The target is gas vesicle protein F (GvpF) from Haloferax mediterranei.

Target sequence: MSDNLYTYGVIEQEDIELEIDGVAGAERVYTVDYRTLSAVVSDIDTTDPERTDEDVQVHNTVLQHVLEYDGGRTVVPMSFGMAFKNGRTLKGVMRGARRALRSALNDIEGTVELGVKIITSSEGGVSHDAIRADIGDRLSELSINETENDLFSDRLVVNKSYLVARDRRDDFDAAIDTIEEEYGDELTVQYTGPWAPYNFVDIHIGADQQRGR

Starting antibody Fv, numbered sequentially along each of VH and VL: VH: EVQLVESGGGLVKPGGSLRLSCAASGFTFSSYAMSWVRQTPEKRLEWVATISSGGSYTYFPDSVQGRFTISRDNAKNSLYLQMNSLRAEDTAVYYCARQTYYDFWSLYRAFDVWGQGTTVTVSS VL: DIVMTQTPLSLSVTPGQPASISCKSSQRLYHNYGENYLNWYLQKPGQSPQLLIYYVSKRFSGVPDRFSGSGSGTDFTLKISRVEAEDVGVYYCMQGTHRPYTFGGGTKVEIK

All structures and outcomes here are computed predictions, and none has been checked by experiment.

The first variant, with VH S53→N, G54→N and R109→Y and VL R99→H, underperforms the starting design in silico. Originally, the CDR-H2 backbone at VH S53 and G54 hydrogen-bonds to target D154, VH R109 grazes target D150, and VL R99 in CDR-L3 forms a salt bridge with that same D150. The variant cannot be placed reliably, perhaps because its edits disturb the partners of both carboxylates.

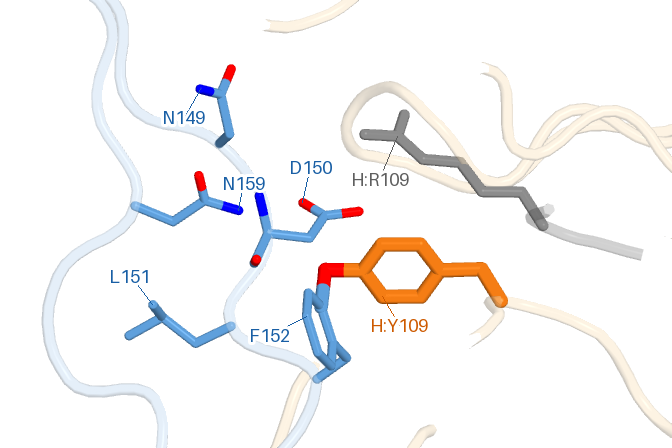
VH R109→Y near target N149, D150 and F152, with the old side chain gray, the new one orange and target residues blue. Each close-up shows one of several predicted models, with close polar atoms joined by dashes; a bond that most other predictions lack is treated as absent in the text.

Combining VH R109→L with VL Y33→W, K58→Y and R99→Y gives a predicted loss. The edits remove the charges that pair VL K58 with target D53 and VL R99 with target D150, and enlarge a CDR-L1 ring lying against target W195 and Y198. Lost salt bridges or crowding could be responsible, but the new pose is too uncertain to tell.

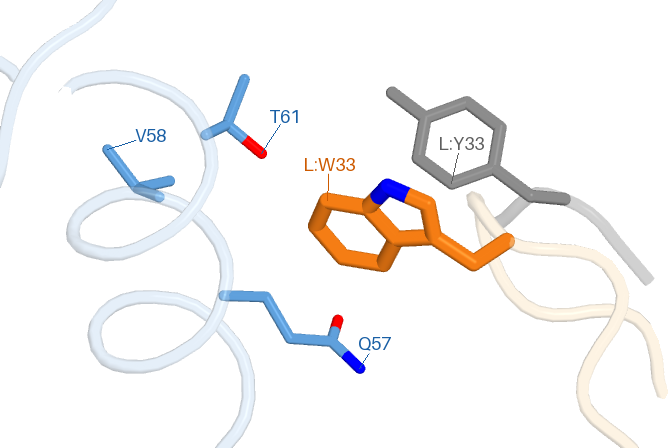
VL Y33→W with target Q57, V58 and T61, the old binder overlaid on the new pose.

With VH L107→G and V113→I and VL N39→Y, the Fv is a poorer predicted binder, so the starting design stands. Of the replaced residues, only VH L107 in CDR-H3 consistently meets the target, at F152. Glycine offers that ring no side chain and may loosen the loop, although no dependable complex emerges to support this.

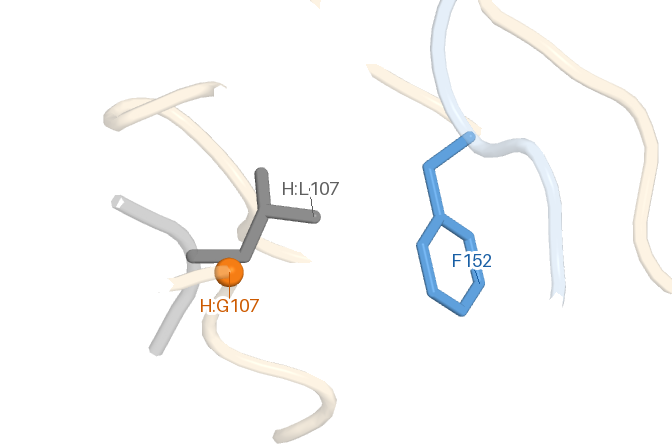
VH L107→G beside target F152.

VH S31→K, Q99→H, Y101→T, L107→D and V113→I together give a large predicted gain, and all are carried forward. In CDR-H3, VH H99 packs against target F152, which the glutamine only brushed, while VH D107 preserves the leucine's contact with it. The other edited positions make no lasting contact. Elsewhere, VH W105 reaches target T188, and hydrogen bonds to target R132 and N199 disappear. Fuller enclosure of target F152 is a plausible explanation, but no edit is isolated.

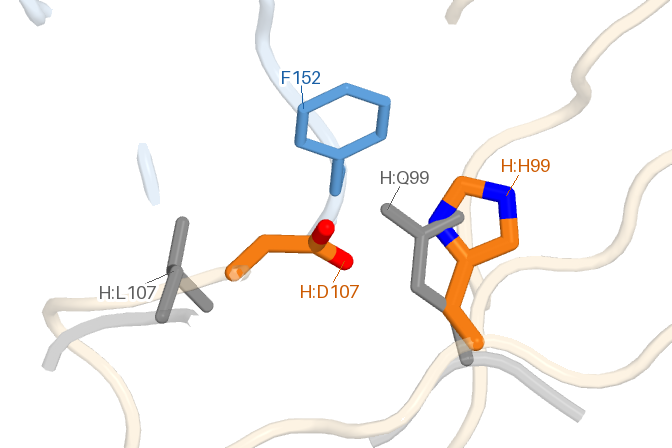
VH L107→D and Q99→H around target F152.

VL N36→H leaves predicted binding about the same and is not kept. Asparagine and histidine at this CDR-L1 position both merely skim target R51.

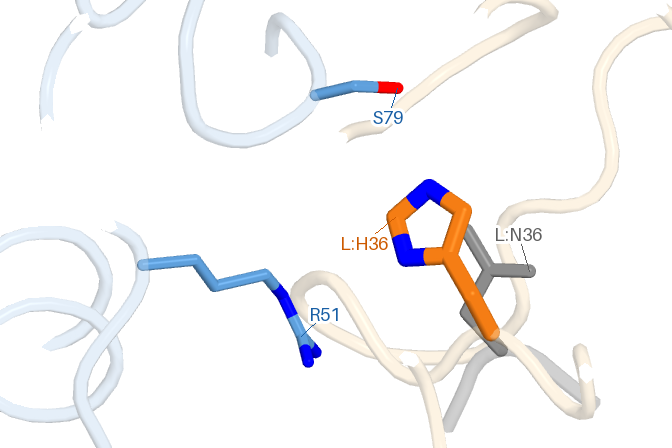
VL N36→H near target R51 and S79.

The variant with VH Y57→R and H99→F and VL V56→Q underperforms by a wide margin in silico. In the best design so far, VH Y57 in CDR-H2 rests on target L151, VH H99 on target F152, and VL V56 in CDR-L2 on target R51. Added charge, bulk or polarity may spoil this packing, but without a trustworthy pose the cause is unresolved.

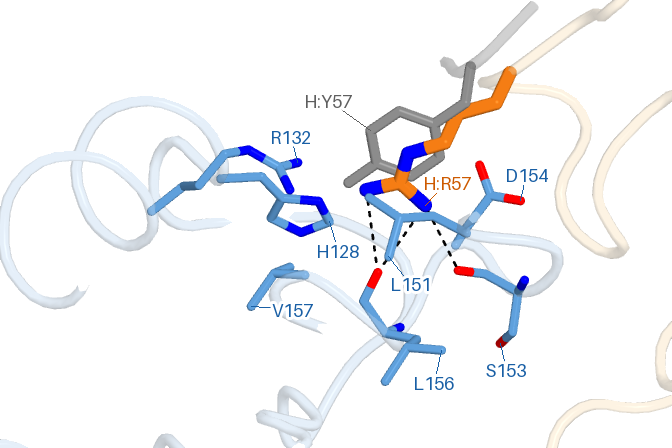
VH Y57→R among target R132, L151, S153 and D154.

VH T101→Y and I113→V, both reversions, combine with VL Y55→H for a slight predicted gain, making this the best design so far. Neither VH position engages the target steadily, and the CDR-L2 edit gives up a backbone hydrogen bond to target R51. VL Y33 meanwhile trades packing against target Y198 for a hydrogen bond to target S161. These contacts do not clearly explain the gain.

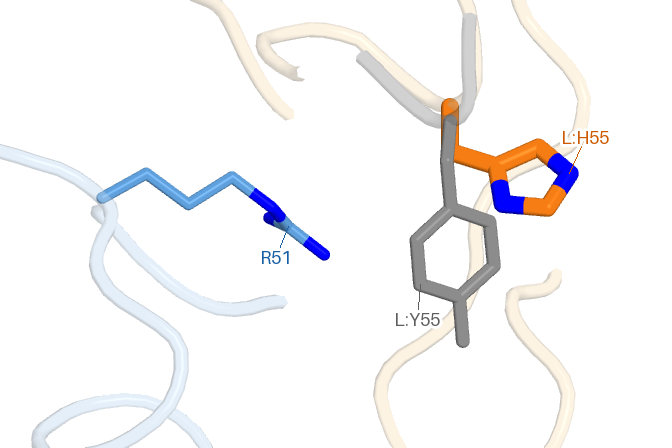
VL Y55→H beside target R51.

Introducing VH T50→Y and Y108→H with VL H55→Y produces a large predicted loss. VH T50 in CDR-H2 sits against target F152, which VH Y108 lightly touches, and the edited Fv has no well-defined placement. Since VL Y55 was tolerated earlier, suspicion falls on the VH edits, particularly a bulky tyrosine where a small threonine fitted.

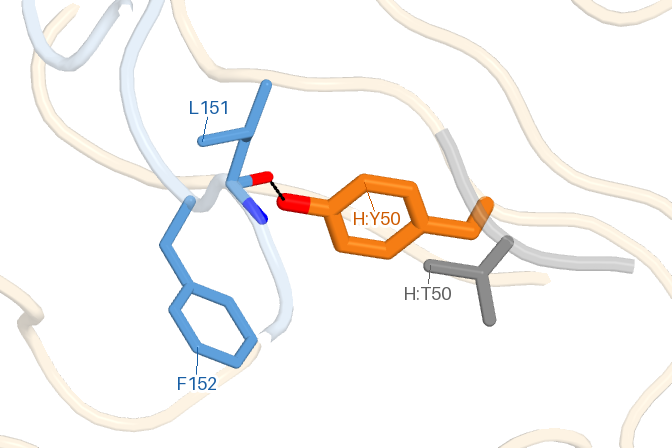
VH T50→Y next to target L151 and F152.

A variant carrying VH S35→H and VL N32→S, G34→N and H55→Y is level in silico with the best design so far and is set aside. In CDR-L1, VL N34 keeps the glycine's backbone hydrogen bond to target R51, adds bonds to target H59, N60 and the F80 backbone, and packs against target S79 and F80. The other new side chains make only glancing contact. The pose also shifts, and VH W105 loses target K117 and I119, possibly offsetting the additions.

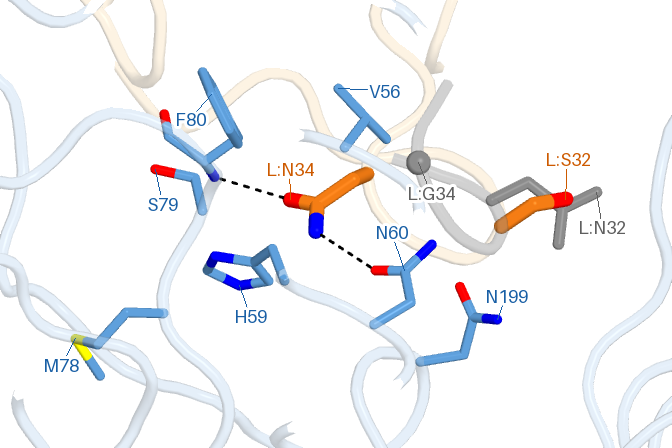
VL G34→N and N32→S with target H59, N60, S79, F80 and N199.

With VH S35→H and VL G34→N, H55→Y and F60→A, the Fv outperforms the best design so far in silico and replaces it. VL N34 again reaches target H59, N60, S79 and F80, where its amide can donate and accept hydrogen bonds unavailable to glycine. VH H35 in CDR-H1 brushes target F152, while VH F104 takes over the backbone bond to target K117 from VH W105 and gains packing on target L156. This variant differs from the preceding one only in having VL N32 and A60. Neither side chain at VL position 60, in CDR-L2, makes a stable contact, so the source of the advantage is unclear.

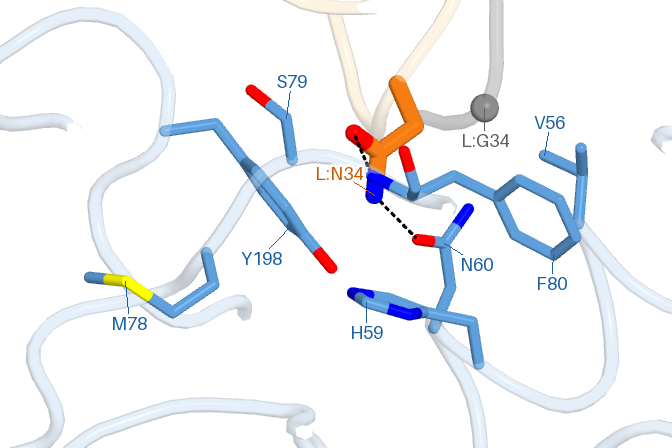
VL G34→N among target H59, N60, S79 and F80.

Pairing VH Q65→K with VL N32→S makes no appreciable predicted difference, and neither is retained. The VH framework position stays out of the interface, and VL S32 hydrogen-bonds to target N199 as the asparagine does. Either small polar side chain appears adequate.

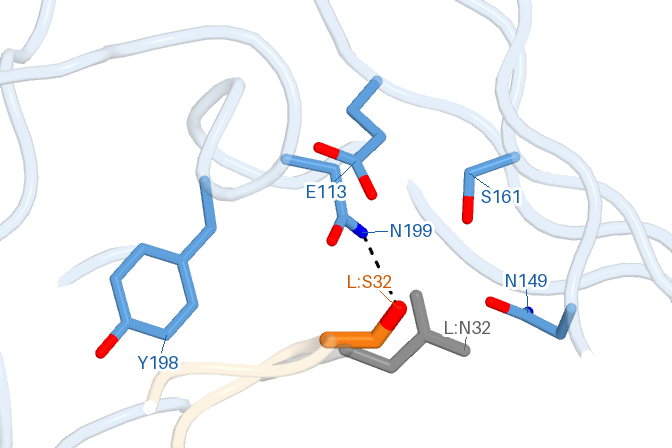
VL N32→S near target N149, Y198 and N199.

VL R28→H, N36→D and G96→A yield a poorer predicted binder. In CDR-L1, VL H28 exchanges the arginine's hydrogen bond to the target I203 backbone for bonds to target Y198 and H204. Neither VL D36 nor VL A96, in CDR-L3, holds a contact. Farther away, VH F104 loses target K117 and L156, suggesting that the Fv is seated differently.

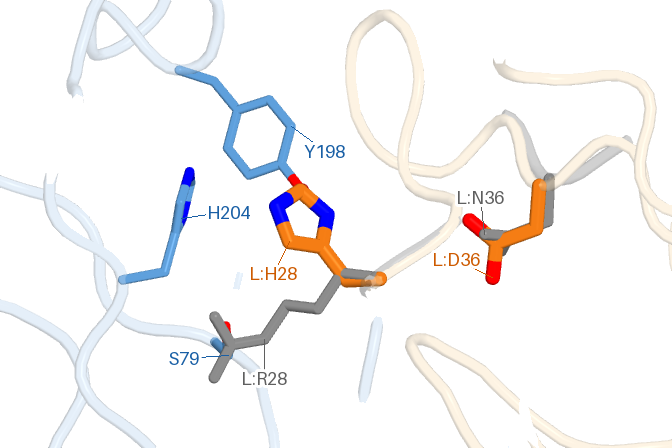
VL R28→H and N36→D with target S79, Y198 and H204, the old binder overlaid on the new pose.

VH Y108→H alone is neutral in silico and is not adopted. Neither ring at this CDR-H3 position consistently touches the target. This points further toward VH T50→Y as the cause of the earlier large loss, although the surrounding sequence has since changed.

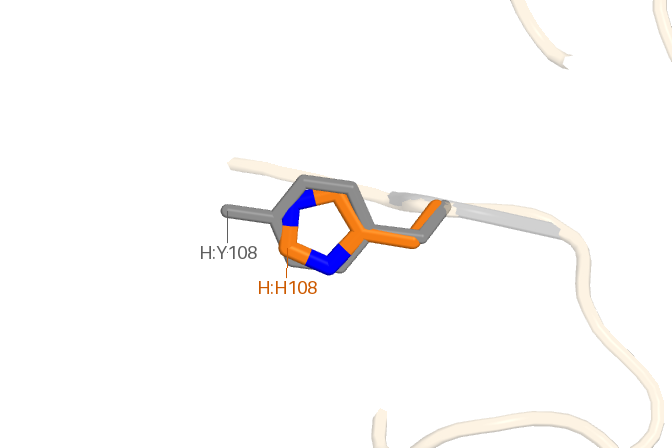
VH Y108→H, with no target residue close enough to draw.

VL R28→H with N36→D roughly matches the best design so far in predicted binding, and both edits are dropped. VL D36 forms a salt bridge with target R51, whereas VL H28 only skims target D202 and I203, losing the arginine's firmer contacts. The same pair underperformed alongside VL G96→A, which implicates the alanine, perhaps through an effect on CDR-L3 shape.

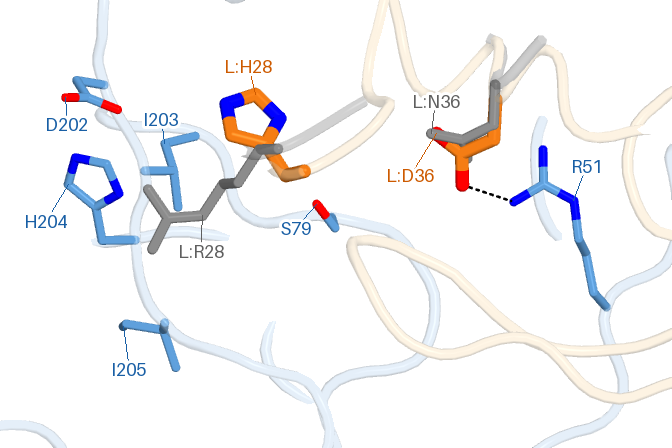
VL R28→H and N36→D with target R51, D202, I203 and H204.

On its own, VL N36→D brings neither a predicted gain nor a loss and is not kept. A glancing contact with target R51 becomes a salt bridge, but VL V56 stops packing against that arginine and VL Y30 loses its bond to the target V201 backbone. These changes may cancel.

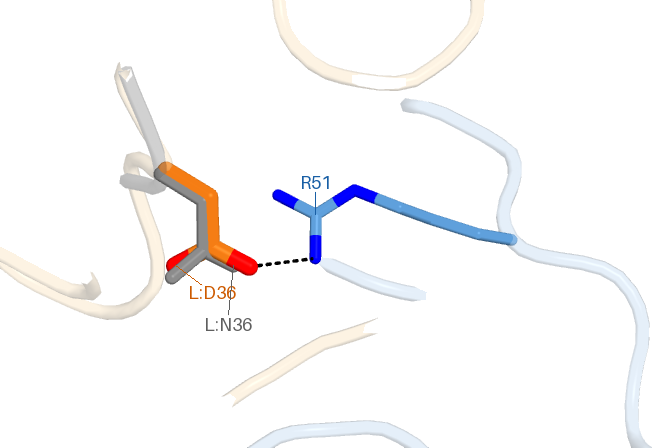
VL N36→D beside target R51.

The best design overall carries VH S31→K, S35→H, Q99→H and L107→D and VL G34→N and F60→A. It is a far better predicted binder than the starting design, and its interface is modelled with confidence.

Final sequence: VH: EVQLVESGGGLVKPGGSLRLSCAASGFTFSKYAMHWVRQTPEKRLEWVATISSGGSYTYFPDSVQGRFTISRDNAKNSLYLQMNSLRAEDTAVYYCARHTYYDFWSDYRAFDVWGQGTTVTVSS VL: DIVMTQTPLSLSVTPGQPASISCKSSQRLYHNYNENYLNWYLQKPGQSPQLLIYYVSKRASGVPDRFSGSGSGTDFTLKISRVEAEDVGVYYCMQGTHRPYTFGGGTKVEIK

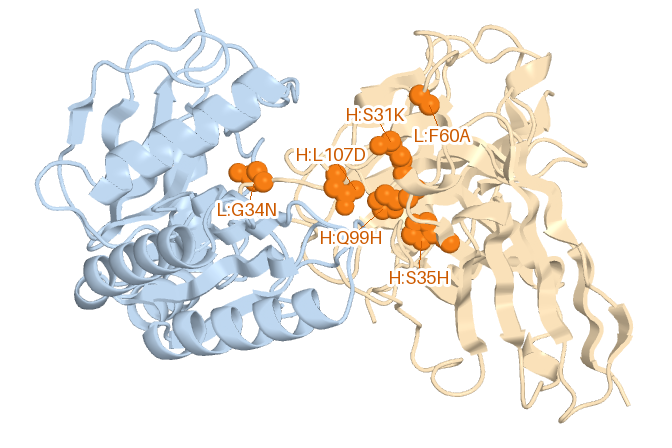
The whole final complex, with the target pale blue, the binder pale orange and side chains that differ from the start as orange spheres.

The predictions favor a binder that closely surrounds the target loop from D150 to D154. Target F152 is enclosed by small side chains at VH A33, T50 and S52, together with VH H99, D107 and R109. Target D154 takes hydrogen bonds from the serine and glycine turn at VH 52–56, and target D150 pairs with the positive charges of VL R99 and VH R109. Aromatic VH Y57, Y59, Y102 and F104 pack along this loop.

On VL, the favored arrangement has an amide at position 34 facing target H59, N60 and F80, a tyrosine at 33 against target W195, a small polar residue at 32 for target N199, and a lysine at 58 opposite target D53. Most of these preferences are inferred from contacts and grouped edits. An added salt bridge from VL 36 to target R51 offers no predicted benefit. The predictions disfavor alanine at VL 96 and, less certainly, bulk at VH 50, glycine at VH 107, and combinations that remove the charge at VL 99 or replace the packing residues at VH 57, VH 99 and VL 56.